The target is a response regulator receiver domain-containing protein from Rhodobacterales.

Target sequence: MIRLLHVEDDLDILEITLMALGISGEFEIKQCSSPEDALREVEQFGPDVLLLDLMMPGMSGDILLGKLRTIPSLATTTAIFMTARAQPHEIEALISKGAKDVIVKPFDALTLGDQVKAIFERA

Starting nanobody, numbered sequentially along the chain: QVQLVESGGSLVQPGGSLRLSCAASGRAAFILSTGWFRQAPGKEREFVAAIRFPRDRINYADSAKGRFTLSRDNTKNTVYLQMNSLKPDDTAVYYCAAQTTLASLREPEKYAYWGQGTQVTVSS

A model of the two together, with the target as the first chain:
Amino acid sequence: MIRLLHVEDDLDILEITLMALGISGEFEIKQCSSPEDALREVEQFGPDVLLLDLMMPGMSGDILLGKLRTIPSLATTTAIFMTARAQPHEIEALISKGAKDVIVKPFDALTLGDQVKAIFERA
Amino acid sequence: QVQLVESGGSLVQPGGSLRLSCAASGRAAFILSTGWFRQAPGKEREFVAAIRFPRDRINYADSAKGRFTLSRDNTKNTVYLQMNSLKPDDTAVYYCAAQTTLASLREPEKYAYWGQGTQVTVSS
Repeated sequence: MIRLLHVEDDLDILEITLMALGISGEFEIKQCSSPEDALREVEQFGPDVLLLDLMMPGMSGDILLGKLRTIPSLATTTAIFMTARAQPHEIEALISKGAKDVIVKPFDALTLGDQVKAIFERA
Repeated sequence: QVQLVESGGSLVQPGGSLRLSCAASGRAAFILSTGWFRQAPGKEREFVAAIRFPRDRINYADSAKGRFTLSRDNTKNTVYLQMNSLKPDDTAVYYCAAQTTLASLREPEKYAYWGQGTQVTVSS
């Protein structure tokens, strides 16, 4: 199955994301409520996909991705940002920082799993 | 995707009670919120009550507080609106609606899925 590390500080979004991604049975999901926990736990988990909230207290998702990319096993791991910022220039900036794609909040629970899978499988 | 069917609408006398049901099917496991709205002739569709899953956070319109109670079965696929102390002003078509996006509970335009409605008439 697809091993997904989800990093998000909002407990409601953590809970809804776990529910939405869990229904299909296609994902093995690890959630961290802070960037610091993610840095501590990521190598043991070995994710195929990083699903990173952009706006978090203390460390933004883009800074977290930069730190994660210093870990050799994560150098090319699929990274997806979750953001409320939907302007094309903002999305393009996140892609240039090493994300494969962006998911705009609020997301649809019905389609979230298919979105993540499509991004991961894209050549 | 998600289908919703309301039931339980009827004619009742003032002071009476009714229980409405909203049954969800299809991809109902993805529902984040179920809400009840109502529309009287010549009026806009108005919020009555809604529940957000999985913690069952419930929000009532002021007109519903103390008289109406929202609940659900164990599967969350059926949501109930118990309506007590009914008044002629409660006469309307009652609609259930569902969200699969985390959005405001009170705004009908934030709900993507709607039932066909059930008529409630409160008259002597």

Nothing here has been measured: all structures and effects on binding are computed predictions.

## Mutant 1

Q: Tell me what F30Y with L32F does to predicted affinity for the target.

A: It lowers it sharply. In the binder's CDR1, F30 packs against target I23, A109 and L110, and L32 against I16 and A109. The mutant has no reliable pose. An added hydroxyl and a bulkier ring may fit this nonpolar surface poorly, but their effects cannot be separated. The starting nanobody remains the working design.

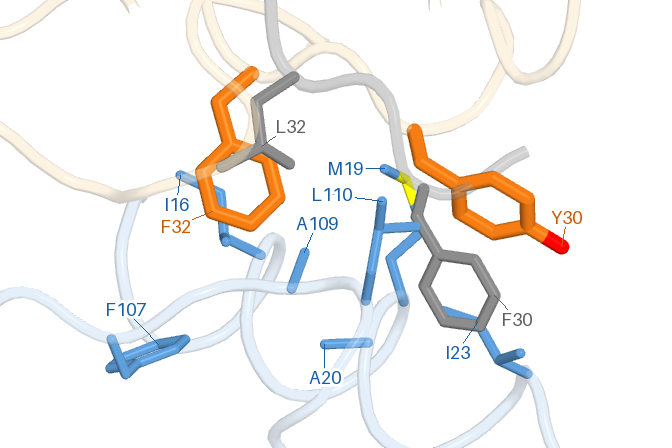
L32F and F30Y near target I16, I23, A109 and L110, with old side chains gray, new ones orange and target residues blue. Throughout, dashed lines are the polar contacts of just the one model drawn; a bond that most other predictions lack is treated as absent in the text.

## Mutant 2

Q: Could you let me know whether Y113W is likely to hurt the interaction?

A: No, it is predicted to help. Y113 in CDR3 only grazes target L110, whereas tryptophan packs against it, plausibly because the larger ring reaches farther. Y113W joins the working design.

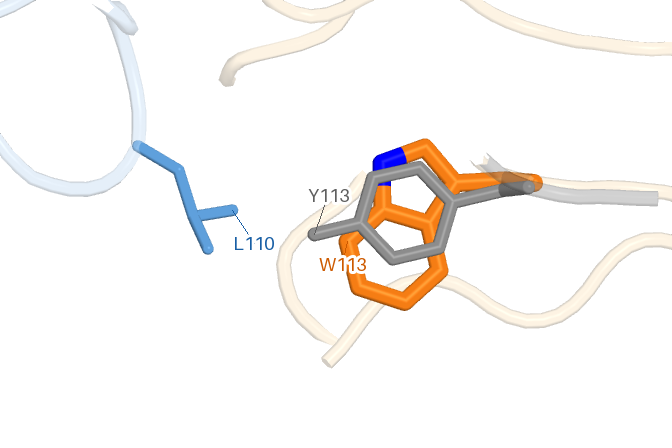
Y113W beside target L110.

## Mutant 3

Q: Claim: the mutant carrying P54L, T101N and K110R binds better than the working design. Agree or disagree?

A: Agree, it is predicted to bind better. In CDR2, P54 touches only target E15, while leucine lies against D12, E15 and I16. In CDR3, T101 packs on target P106, but asparagine merely brushes F107 and D108. Binder position 110 makes no lasting contact either way, and binder A29 loses its packing on target I23. Leucine's wider reach could explain the gain, though no mutant isolates it. All three mutations are kept.

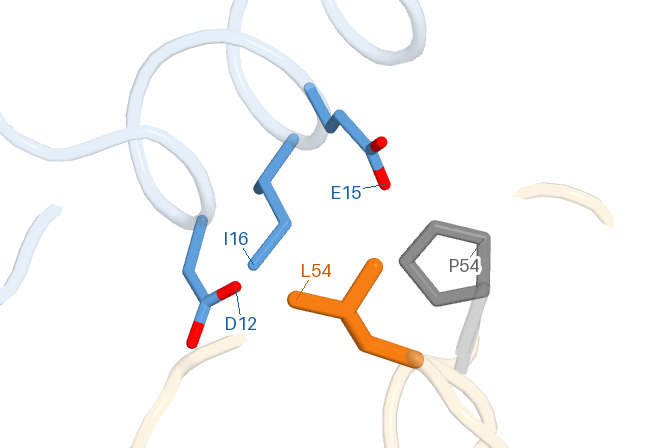
P54L with target D12, E15 and I16.

## Mutant 4

Q: Can you tell me whether R27F, A29S and R57K together damage the interface?

A: Yes, predicted binding suffers. In CDR1, position 27 rests on target L110 before and after, and position 29 still only skims M19 and I23. In CDR2, R57 has a faint contact with target D12 that lysine does not hold. These small shifts do not clearly explain the loss. None of the mutations is kept.

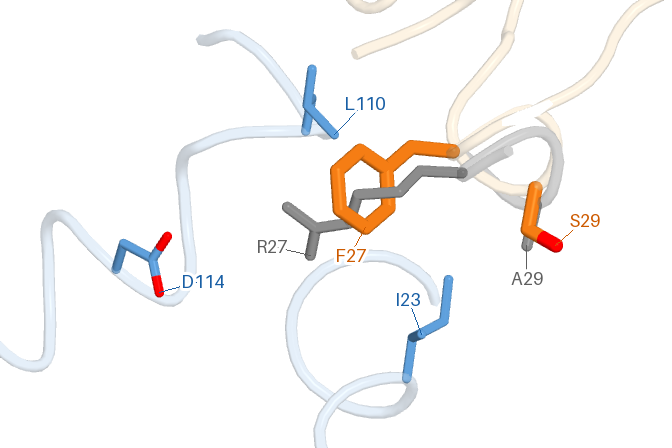
R27F and A29S with target I23, L110 and D114.

## Mutant 5

Q: Determine whether W113Y retains, exceeds or falls short of the working design's binding.

A: It roughly retains it, according to the model. In this background both rings only graze target L110, so tryptophan's earlier advantage seems to depend on the surrounding residues. The working design keeps W113.

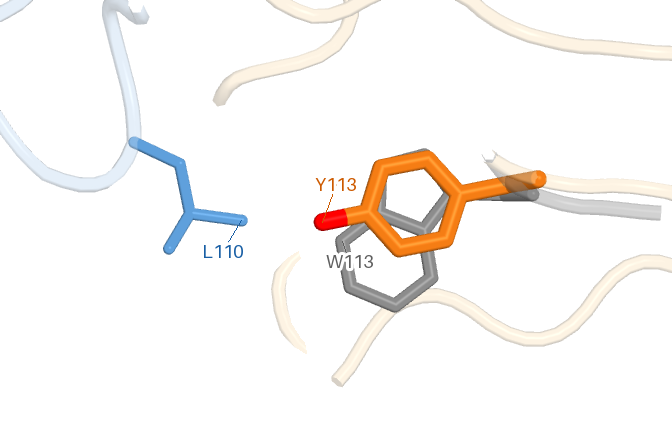
W113Y beside target L110.

## Mutant 6

Q: Would A29I with W113Y leave the nanobody binding any differently?

A: Yes, more strongly in the prediction. A29 scarcely reaches target M19 and I23, but isoleucine packs on I23, and binder F30 gains contact with M19. Position 113 stays marginal to target L110. Since W113Y alone is about neutral, the gain probably comes from A29I laying a larger nonpolar group against the helix. Both mutations are carried forward.

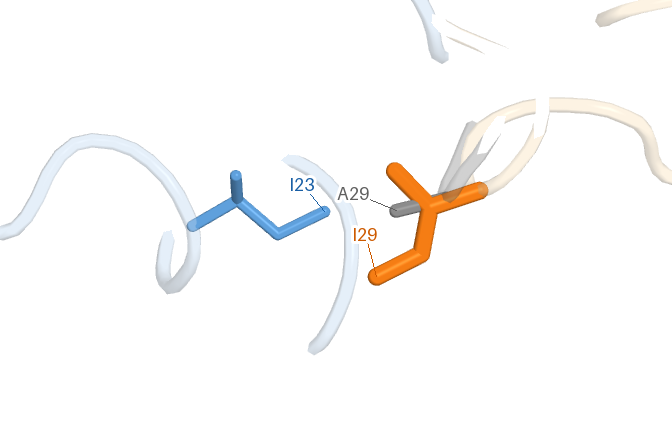
A29I next to target I23.

## Mutant 7

Q: Tell me what L54H does to predicted affinity.

A: It lowers it greatly. Histidine keeps leucine's contacts with target D12, E15 and I16 and adds hydrogen bonds to both acids, while binder F30 loses target M19. Those bonds may not repay the cost of stripping water from polar groups, or the ring may shift the fit. The working design keeps L54.

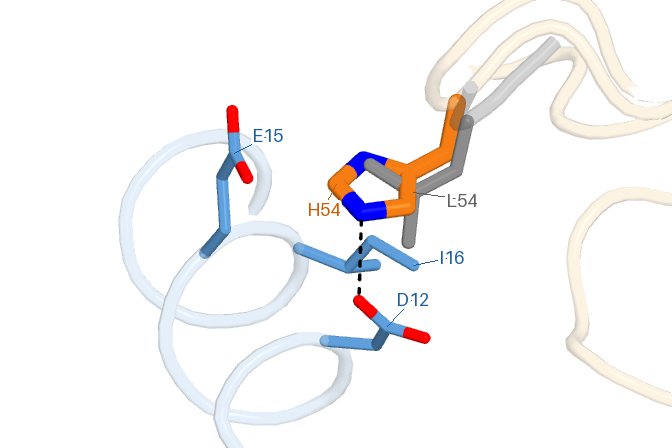
L54H with target D12, E15 and I16.

## Mutant 8

Q: Is combining F30Y, N101H and L102P likely to hurt the interaction?

A: Yes, it likely hurts badly. In the working design, F30 spans target M19, I23, A109 and L110, N101 brushes P106, F107 and D108, and L102 in CDR3 rests on I16. No dependable pose emerges for the mutant. Proline may distort the loop, and F30Y also appears in mutant 1, but blame cannot be assigned. All three are dropped.

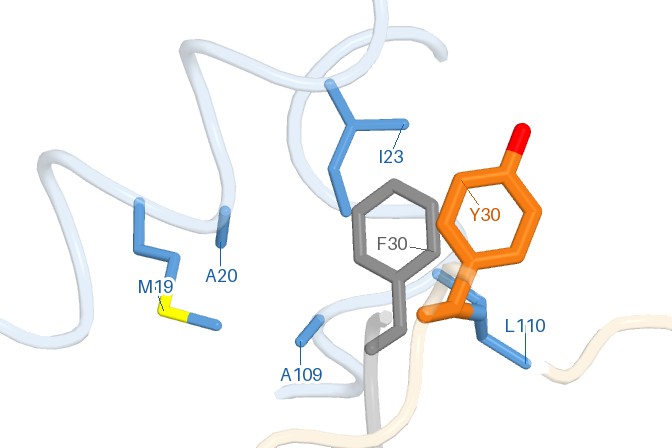
F30Y among target M19, A20, I23, A109 and L110.

## Mutant 9

Q: Claim: T100F makes a better binder than the working design. Agree or disagree?

A: Disagree; predicted binding is far weaker. T100 in CDR3 hydrogen-bonds to target D108, makes a backbone-to-backbone hydrogen bond with A109 and packs on L110. Phenylalanine keeps the latter two, and binder N101 gains packing on target P106, but the D108 bond disappears. Losing the hydroxyl beside this acid probably matters, as may the added bulk. T100 stays.

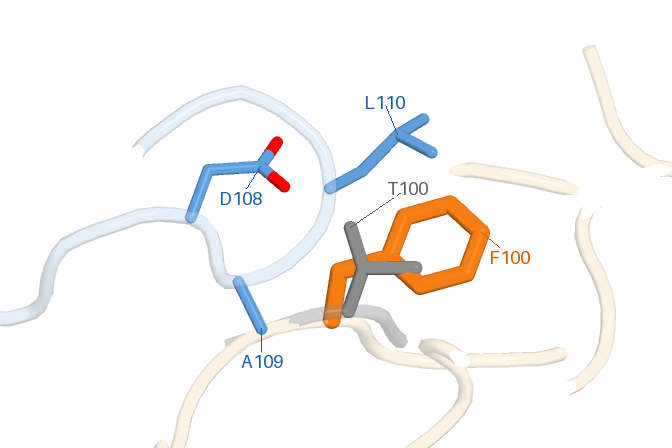
T100F with target D108, A109 and L110.

## Mutant 10

Q: Would you be able to tell me whether L32M damages the interface?

A: Yes, binding is expected to suffer. Leucine packs on target I16, and methionine reaches both I16 and M19, but binder L54 loses its own contact with I16. The longer, more flexible chain may disturb how neighbors share that residue. L32 stays.

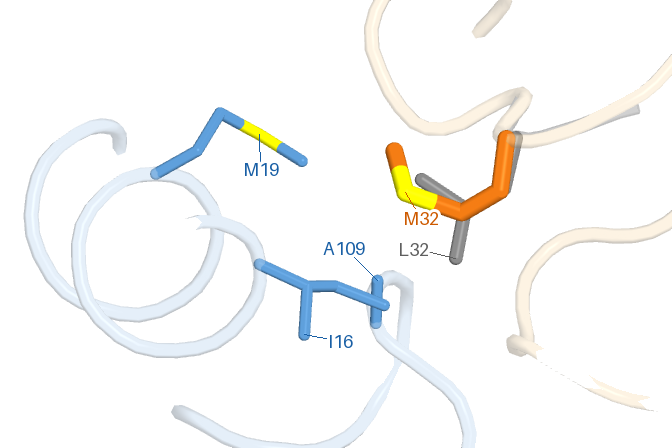
L32M with target I16, M19 and A109.

## Mutant 11

Q: Determine whether L102A retains, exceeds or falls short of the working design's binding.

A: It falls far short in the prediction. Leucine covers target I16, and with alanine the binder cannot be placed with confidence. This lone change suggests that leucine's nonpolar bulk is an anchor, which a methyl group cannot replace. L102 stays.

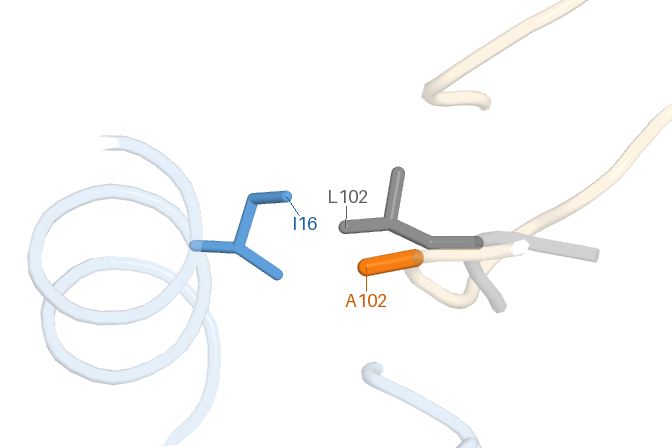
L102A beside target I16.

## Mutant 12

Q: Would I29Q with T100I change how the nanobody binds?

A: Yes, it is predicted to bind much more weakly. Glutamine gives up I29's packing on target I23. Isoleucine at 100 keeps the A109 backbone bond and L110 contact, but presses against target D108 without hydrogen bonding. Binder N101 gains target P106, while F30 loses A109. The missing D108 bond echoes T100F, though either mutation could contribute. Neither is kept.

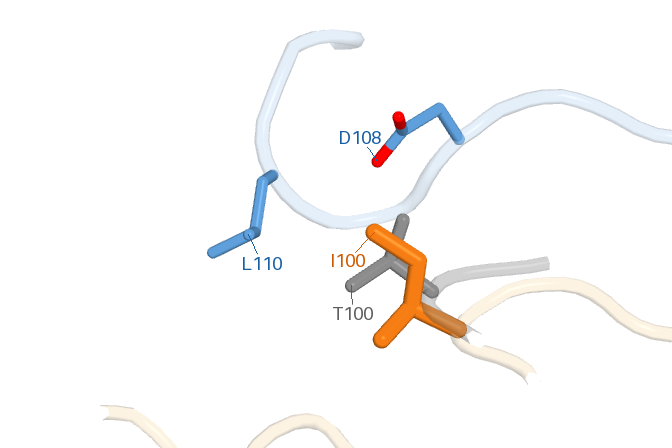
T100I with target D108 and L110.

## Mutant 13

Q: Tell me what I29D does to predicted affinity.

A: It lowers it. Aspartate still sits against target I23, so the contact itself survives. The likely cost is a charged group beside a hydrocarbon side chain that offers no hydrogen-bonding partner. I29 stays.

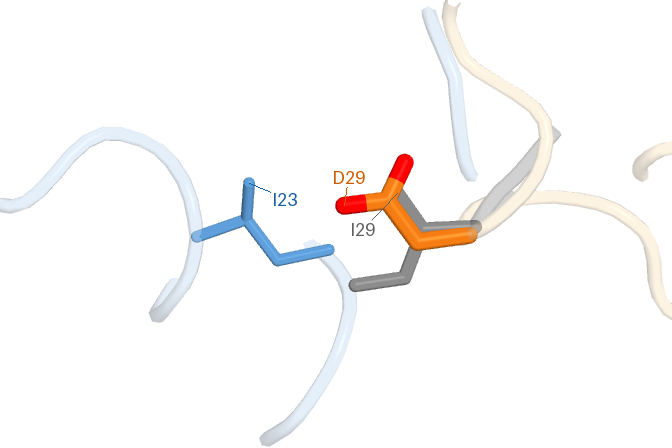
I29D next to target I23.

## Mutant 14

Q: Could you let me know whether R27D, F30I and L102G together are likely to hurt the interaction?

A: Yes, they are predicted to hurt it severely. Beforehand, R27 grazes target L110, F30 bridges M19, I23, A109 and L110, and L102 covers I16. The mutant yields no trustworthy pose. Given L102A, removing that side chain entirely could be enough, leaving the other effects unknown. All three are dropped.

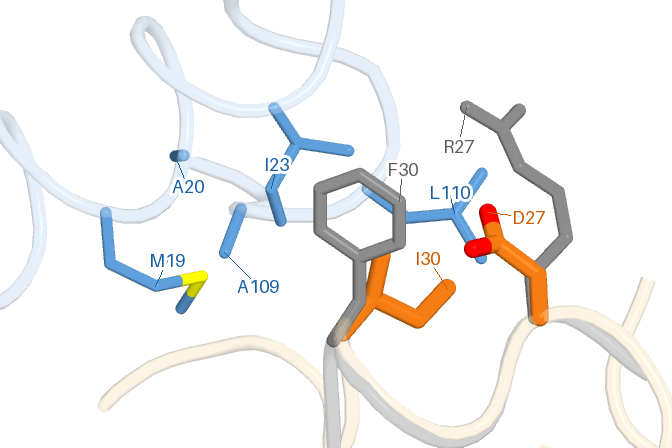
F30I and R27D, laid onto the earlier design's pose, with target M19, I23, A109 and L110.

## Mutant 15

Q: Claim: I29N binds better than the working design. Agree or disagree?

A: Disagree; it is modelled as binding worse. Isoleucine's packing on target I23 gives way to glancing contacts with M19 and I23, and binder F30 loses M19. Asparagine is neutral, so together with I29D this suggests that polarity, even without charge, suits the site poorly. I29 stays.

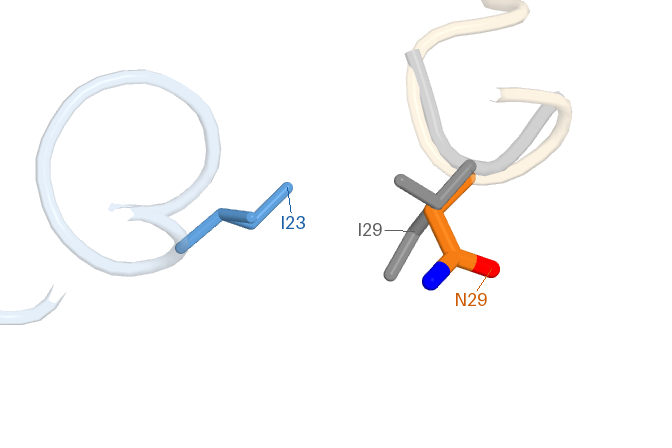
I29N next to target I23.

## Mutant 16

Q: Can you tell me whether R27E, T100N and Y113H together damage the interface?

A: Yes, predicted binding suffers heavily. R27 and Y113 only skim target L110, whereas T100 engages D108, A109 and L110. The mutant has no convincing pose. Earlier results make T100N a suspect, since asparagine may not reproduce threonine's geometry, but it is not tested alone. The working design is unchanged.

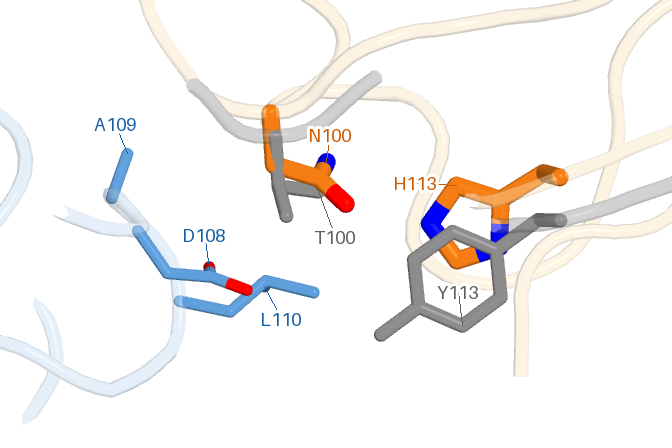
T100N and Y113H with target D108, A109 and L110.

## What the target wants

The best design is mutant 6, which differs from the start by A29I, P54L, T101N and K110R. It has a confidently modelled interface and is predicted to bind far better than the starting nanobody.

Final sequence: QVQLVESGGSLVQPGGSLRLSCAASGRAIFILSTGWFRQAPGKEREFVAAIRFLRDRINYADSAKGRFTLSRDNTKNTVYLQMNSLKPDDTAVYYCAAQTNLASLREPERYAYWGQGTQVTVSS

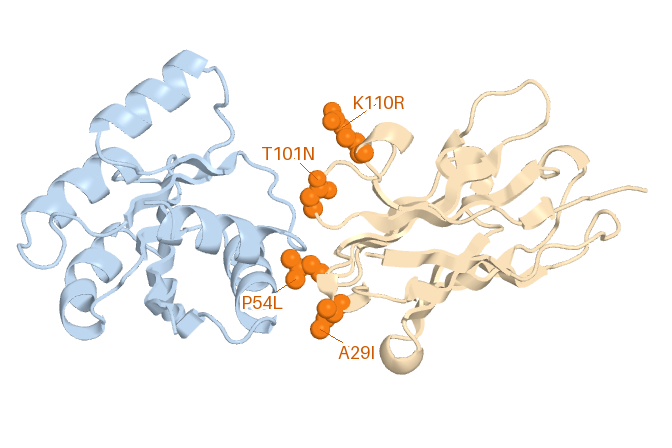
The whole final complex, with the target pale blue, the binder pale orange and side chains that differ from the start as orange spheres.

The predictions favor nonpolar coverage of the target helix bearing I16, M19 and I23. Binder I29 meets I23, while leucines at 32, 54 and 102 share I16. Binder F30 links target M19 and I23 to the loop residues A109 and L110. Every mutant replacing F30 fares badly, although each carries other mutations too.

They also favor a small hydroxyl-bearing residue at binder position 100, where threonine bonds to target D108 and pairs its backbone with A109. Binder R55 forms salt bridges with target D12 and E15, suggesting a place for positive charge, though it is never varied. Position 113 accepts tyrosine or tryptophan.

The predictions disfavor polar residues at binder position 29, methionine at 32, histidine at 54, bulky nonpolar residues at 100 and a shortened side chain at 102. As L54H and L32M show, extra hydrogen bonds or contacts need not improve predicted binding.